# Redesigning a nanobody against glycine cleavage system protein H

The starting design was a nanobody that sat against its target, glycine cleavage system protein H from Chloroflexota, almost entirely through its CDR3 loop. All structures and outcomes here were predicted by computer, and binding was never measured.

Target sequence: MSNIQEFKIGADYYTIPADRFYGREDHMWALYDHATGNVTIGMDALGLAALGDLAYVSLQPVGTTVSRGETLGTLEAAKMTGDLTSPISGEIVERNDLTIRNPALVNEETYTNGWLVIIKPSDWESESKQLVSTDELPVWVESELTRYRQQGWID

Starting nanobody: QVQLQESGGGLVAAGGSLRLSCAASGNTFGINNMGWYRQAPGKERELVASILTDGTTYYADSVKGRFTISRDNAKNTVYLAMASLKPEDTAVYYCAAAVFRFGKMIPTSPSAYNYWGQGTQVTVSS

In silico complex, binder last:
């Protein structure tokens, strides 16, 4: 069953697709490609709503090896600045330079053309268990919305 | 309830140094982000430096290389070592803390910070 979690912030509707895994605190999604064994990484809509519009994105170069929780790059956004952290360990094998040239692409098309990097994972089987799975997604989204609203990060 | 208490402000000549401290007391559970804002007369508050519990730091461009933020997690205290001070650094410096955790993001808007100190004046004479 293909499900999309939908939620509202102010007057706007947002989605969280159920076809990928999510970082519990960093809101980085991880989409496993069974054909290649590689993992596409981007930001989910709740994280982007909290950040606001992105003004600057930098990404580590292809060939960089990262451990889970290490930086993939940095961003500057309307409400926040900081590191983009990897939800998994591996080697960056592809980088979306379109997001560097046009950071708004991340806000506008995060689940499609606004992806950030593709990683060749070193331990997908073990590390994906630390991510939010499809079964957990509805409860996790509701919990994160509640937490973000209580702290004033979203409406 | 959390209280933030700043200390270490004062008058200093240009080129001089000061060290600010901010101690958090009360129910400090969940505080992840602590840092410093400053507000000069007629200007809006601006983020100067911030530090997470894991040691991740942020500095405004105007203070990089001159200011160093550090943190003692056991004492819930954050420090700002200010060197090579300029008259432009004259401001009221406010300690601020936030409970919210979002990866390694640091809020830049003052509205995102849950707790604020009373402020300490730093005056740099030319």
């Amino acid at each position: 069953m293909s499900n999309i979690q939908e939620f509202k912030i102010g007057a706007d509707y947002y989605t969280i697709p159920a076809d990928r895994f999510y970082g519990r605190e960093d809101h980085m999604w991880a989409l496993y490609d069974h054909a290649t064994g590689n993992v596409t990484i981007g930001m989910d809509a709740l994280g982007l709503a909290a950040l606001g519009d992105l003004a600057y994105v930098s990404l580590q170069p292809v060939g960089t090896t990262v451990s889970r929780g290490e930086t993939l790059g940095t961003l500057e956004a309307a409400k926040m600045t900081g590191d983009l952290t990897s939800p998994i360990s591996g080697e960056i094998v592809e980088r979306n330079d379109l997001t560097i040239r046009n950071p708004a692409l991340v806000n506008e098309e995060t689940y499609t053309n606004g992806w950030l990097v593709i990683i060749k994972p070193s331990d997908w089987e073990s590390e994906s268990k630390q991510l939010v799975s499809t079964d957990e997604l509805p409860v996790w989204v509701e919990s994160e919305l509640t937490r973000y609203r209580q702290q004033g990060w979203i409406d | 309830q959390v209280q933030l208490q700043e200390s270490g402000g004062g008058l200093v000549a240009a080129g001089g140094s000061l060290r600010l401290s901010c101690a958090a007391s009360g129910n400090t559970f969940g505080i992840n982000n602590m840092g410093w804002y400053r507000q000069a007369p007629g200007k809006e508050r601006e983020l100067v430096a911030s530090i997470l519990t894991d040691g991740t730091t942020y500095y405004a461009d105007s203070v990089k290389g001159r200011f160093t933020i550090s943190r003692d997690n056991a004492k819930n205290t954050v420090y700002l070592a200010m060197a090579s001070l300029k008259p432009e650094d004259t401001a009221v410096y406010y300690c601020a803390a936030a409970v919210f955790r979002f990866g390694k993001m640091i809020p830049t808007s003052p509205s995102a910070y849950n707790y604020w100190g009373q402020g300490t004046q730093v005056t740099v004479s030319s």

Numbering is sequential along each chain, without an antibody numbering scheme. Binder F102 lay among target residues including H27, G47, L51, M80 and Y148. Nearby, binder F100 rested on target Y148, Q151 and W153, and binder M105 on target L51, L75, M80 and G82. Binder G103, I106 and T108 made backbone hydrogen bonds with target E25, T81 and K79, respectively, and binder R101 formed a salt bridge with target E25.

## 1. K104N and M105L

With K104N and M105L, the candidate ranked far lower than the start. Binder K104 had lain against target D83 and T85, whereas the shorter asparagine only grazed T85. Leucine kept most of methionine's contacts but lost target L51, and binder G103 lost its hydrogen bond. Neither replacement could be blamed separately.

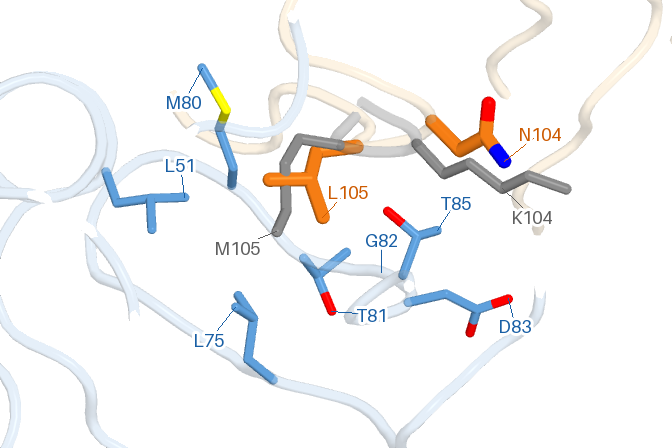
M105L and K104N near target L51, L75, M80, D83 and T85, with old side chains gray, new ones orange and target residues blue. Only one of the repeated predictions is pictured each time, with dashes for its possible hydrogen bonds; the text goes by what most predictions agree on, which may be fewer bonds.

## 2. F100L, K104N and T108I

Combining F100L, K104N and T108I decreased predicted affinity. Leucine traded target Y148 for M80, and asparagine scarcely reached target D83 and T85. Isoleucine, lacking a hydroxyl, lost threonine's side-chain hydrogen bond to target K79 but packed against that residue. The start remained the running best.

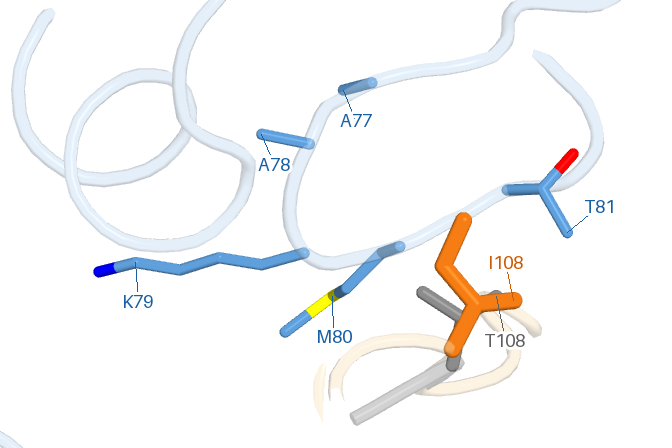
T108I beside target K79, M80 and T81.

## 3. F100W and G103Y

The candidate carrying F100W and G103Y came out far behind in the prediction. It could not be placed reliably on the target. Both replacements added bulk, which may have crowded the aromatic patch at target W153 or disturbed the loop where glycine had bonded to target E25.

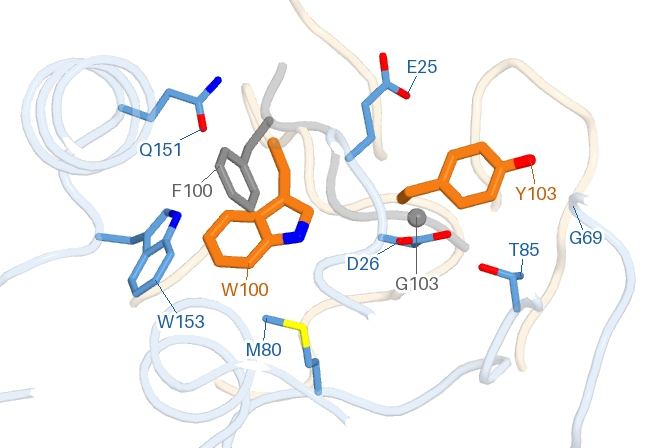
F100W and G103Y with target E25, D26, Q151 and W153.

## 4. R101E, I106L and T108Y

Together, R101E, I106L and T108Y were predicted to destabilize the complex greatly. No dependable arrangement emerged. Glutamate put a negative charge where arginine had paired with target E25, so repulsion is plausible, though the other replacements may have contributed.

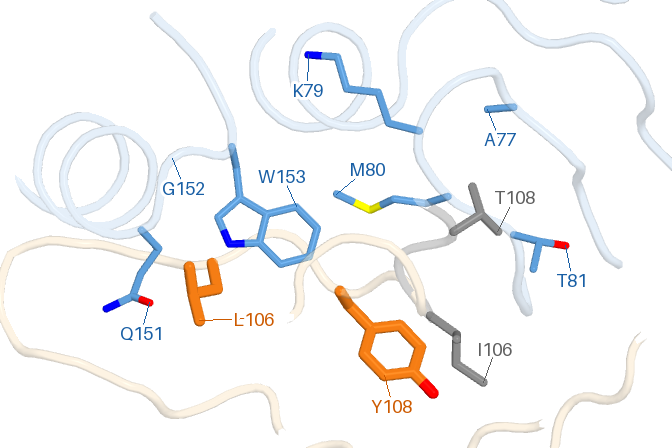
T108Y and I106L, laid onto the earlier pose, near target K79, M80 and T81.

## 5. F100N, M105I and N114D

Predicted affinity decreased sharply with F100N, M105I and N114D. Asparagine gave up phenylalanine's packing on target Y148, Q151 and W153, making only a backbone hydrogen bond to target R147. Binder D114 lost the hydrogen bond to target Q151. Since isoleucine kept methionine's partners, lost hydrophobic contact at binder position 100 seems a likelier cause.

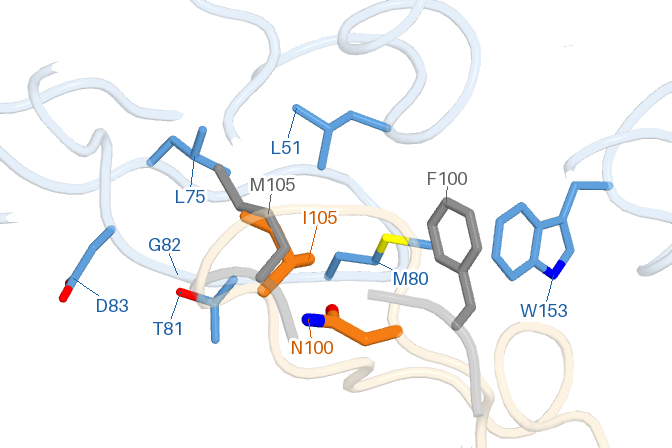
M105I and F100N with target L51, L75, M80 and W153.

## 6. G103D, K104T and T108E

The replacements G103D, K104T and T108E were expected to reduce affinity severely. The modelled placement was too uncertain to read contacts from. Adding two acids and removing a lysine may have suited the surface around target E25, D26 and D83 poorly, as may the loss of glycine's flexibility.

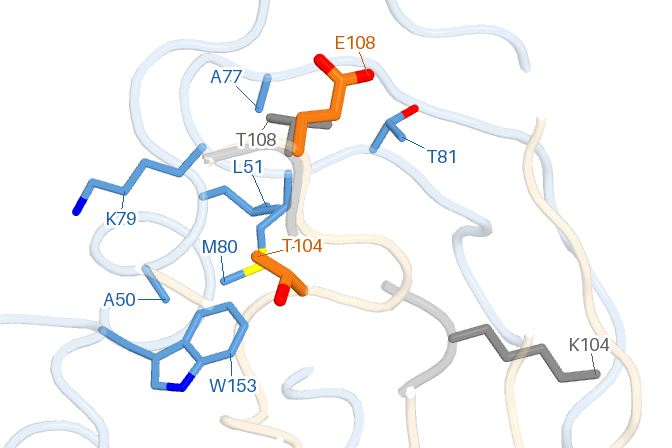
K104T and T108E, superimposed on the earlier pose, with target K79, M80 and T81.

## 7. F102H and I106F

With F102H and I106F, the design ranked lower than the running best. Histidine hydrogen-bonded to target Y148 but lost contacts including target M43, L51 and M80, suggesting that a polar ring served this largely hydrophobic pocket less well. Binder F106 preserved the backbone bond to target T81.

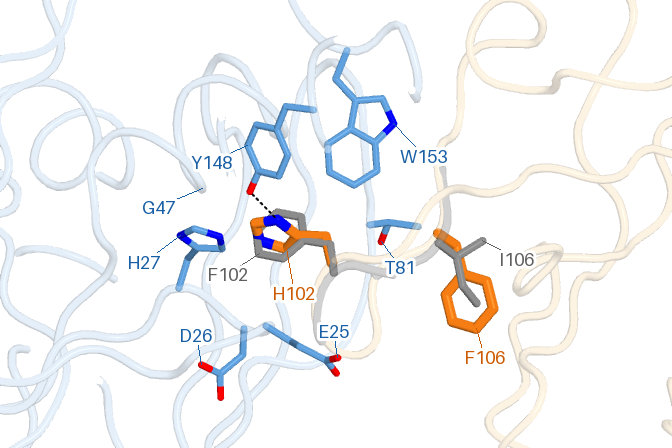
F102H and I106F with target H27, G47, T81 and Y148.

## 8. V99N, F100I and M105K

Introducing V99N, F100I and M105K left the candidate far behind in the prediction. It had no trustworthy position on the target. Lysine brought a charge where methionine had touched target L51, L75 and M80, and the cost of burying that charge is one possible explanation.

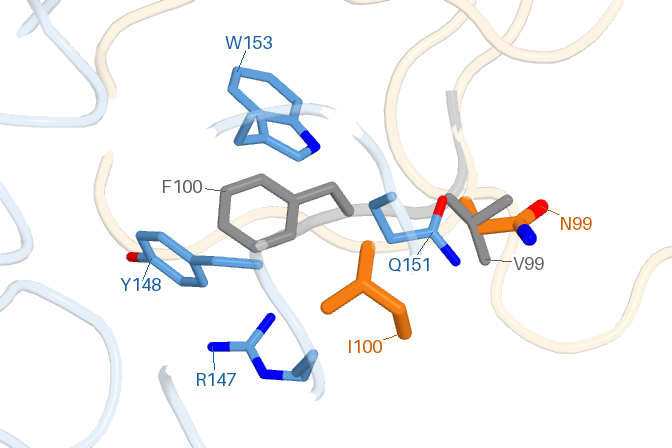
F100I and V99N, laid onto the earlier pose, near target Y148, Q151 and W153.

## 9. F100I and F102H

Pairing F100I with F102H was predicted to destabilize the complex strongly. Isoleucine held target Y148 and W153 but lost Q151. Histidine bonded to the backbone of target G47 while losing contacts including target D26, H27 and Y148. Again, a new hydrogen bond apparently did not repay lost packing.

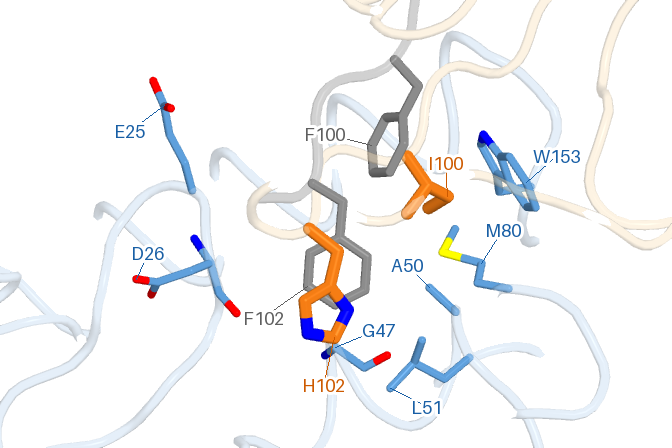
F102H and F100I among target G47, L51, M80 and W153.

## 10. F102I, M105L and T108I

With F102I, M105L and T108I, predicted affinity increased over the start. Binder I102 touched less of the pocket than phenylalanine but stayed nonpolar, retaining target D26, H27, A50, M80 and Y148. Binder L105 kept methionine's partners and added target T81 and D83. Binder I108 exchanged a side-chain hydrogen bond for packing on target K79, keeping its backbone bond.

M105L and T108I had each appeared in a lower-ranked candidate, so credit belongs to the combination. All three were carried forward in the new running best.

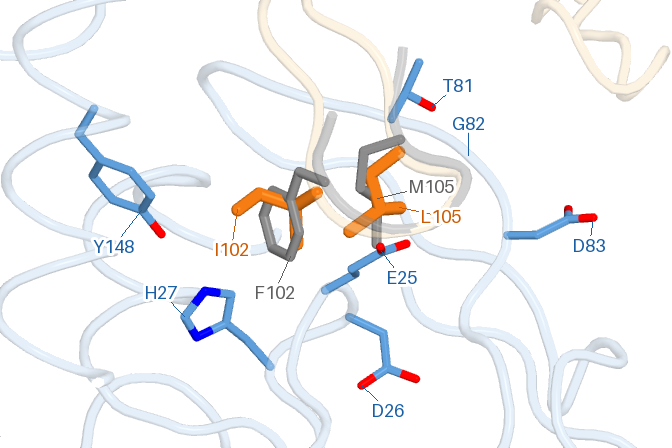
F102I and M105L with target D26, H27, T81, D83 and Y148.

## 11. F100L, R101K and N114D

Adding F100L, R101K and N114D was expected to reduce affinity. Leucine kept target M80 and W153 but lost A50, Y148 and Q151. Lysine gained a salt bridge to target E25 in place of a backbone bond to target R147, while binder position 114 still only brushed target Q151. Binder I102 also lost target Y148, so thinner packing there may have mattered.

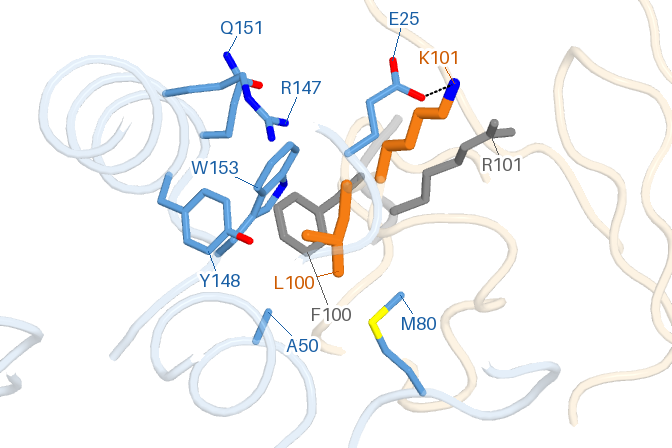
F100L and R101K near target E25, M80, Y148 and W153.

## 12. T56Y, V99Q and K104T

The combination of T56Y, V99Q and K104T left predicted affinity essentially unchanged. Tyrosine, in CDR2, hydrogen-bonded to the backbone of target G69, and threonine to that of target D83. Glutamine lay against target Q151 as valine had. Packing lost by binder I102 and I106 may have offset the new bonds, and the replacements were not kept.

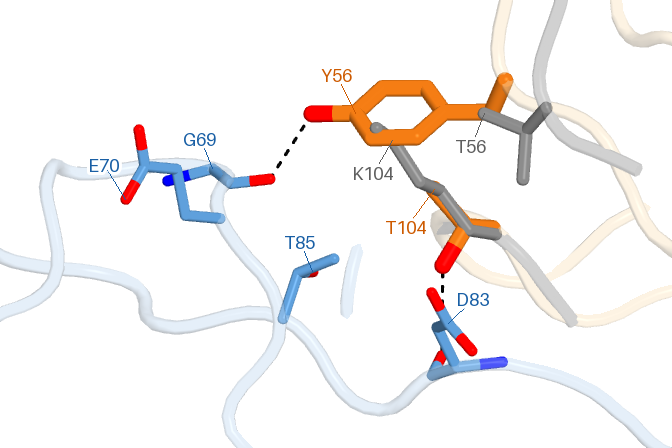
K104T and T56Y beside target G69, E70, D83 and T85.

## 13. G103H, L105F and I106Q

The candidate with G103H, L105F and I106Q ranked far lower. As in the earlier candidates that replaced binder G103, no reliable complex was found. The loop may need glycine there, although phenylalanine could also have crowded target L51 and L75.

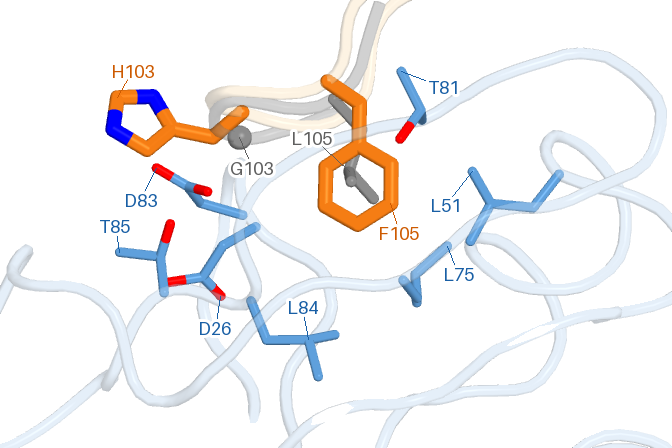
L105F and G103H with target D26, L51, L75 and D83.

## 14. F100L and A112L

With F100L and A112L, the candidate came out ahead in the prediction. Binder A112 had touched only target W153, whereas leucine also reached target K79 and M80. Binder L100 retained target M80, Y148 and W153, and binder R101 regained its salt bridge with target E25.

The two leucines plausibly covered this hydrophobic patch better together, though neither was tested alone. Both joined the running best.

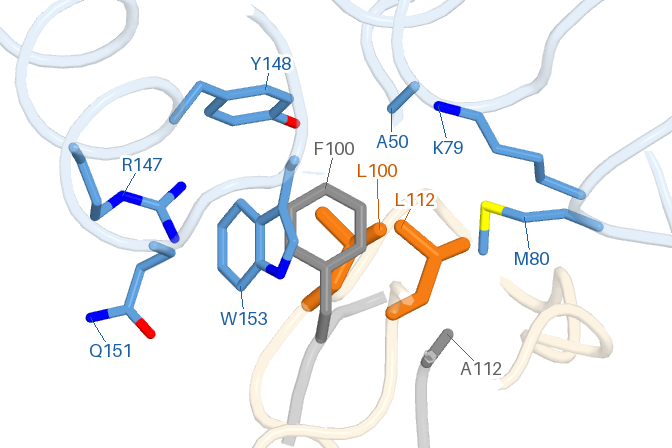
F100L and A112L near target K79, M80, Y148 and W153.

## 15. L105Y and I108R

Predicted affinity decreased steeply with L105Y and I108R. Tyrosine added contacts with target T81 and D83, and arginine hydrogen-bonded to the backbone of target A77. These gains do not explain the result. Binder L100 lost target M80 and Y148, however, so the larger side chains may have displaced the loop. Neither was kept.

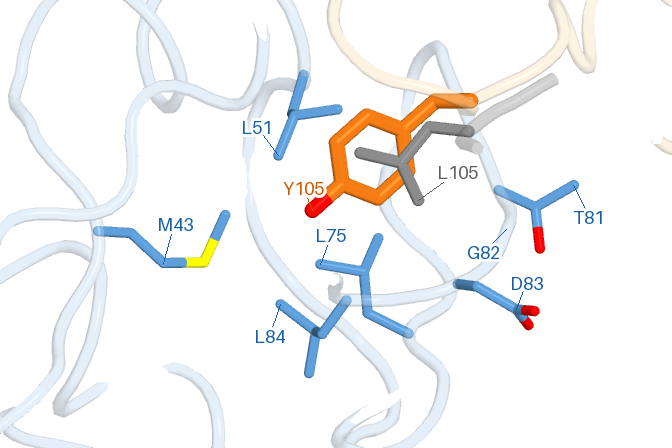
L105Y among target M43, L51, L75, T81 and D83.

## The final design

Candidate 14 was the best overall, carrying F100L, F102I, M105L, T108I and A112L. It ranked higher than the start, and its interface was predicted with confidence.

Final nanobody: QVQLQESGGGLVAAGGSLRLSCAASGNTFGINNMGWYRQAPGKERELVASILTDGTTYYADSVKGRFTISRDNAKNTVYLAMASLKPEDTAVYYCAAAVLRIGKLIPISPSLYNYWGQGTQVTVSS

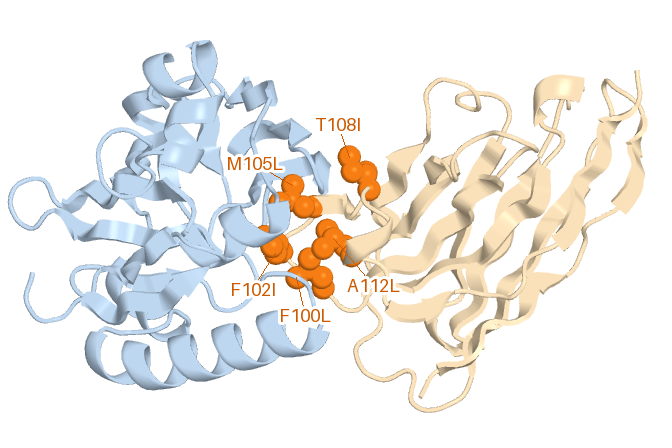
The whole final complex, with the target pale blue, the binder pale orange and side chains that differ from the start as orange spheres.

## What this target wants from a binder

The predictions favored a CDR3 that laid medium-sized hydrophobic side chains around target M80. Binder L100 and L112 also covered target W153, binder I102 sat by target D26 and G47, binder L105 met target L51 and L75, and binder I108 lay along target K79. These residues were favored in combination.

The preferred loop also kept backbone bonds from binder positions 103, 106 and 108 to target E25, T81 and K79, with glycine at 103 and arginine at 101 facing target E25.

Although no replacement was tested singly, the predictions argue against polar or charged residues at binder positions 100, 102 and 105, aromatic rings at 105, added acids in the loop, and replacing G103. Extra hydrogen bonds were not enough where hydrophobic packing was lost.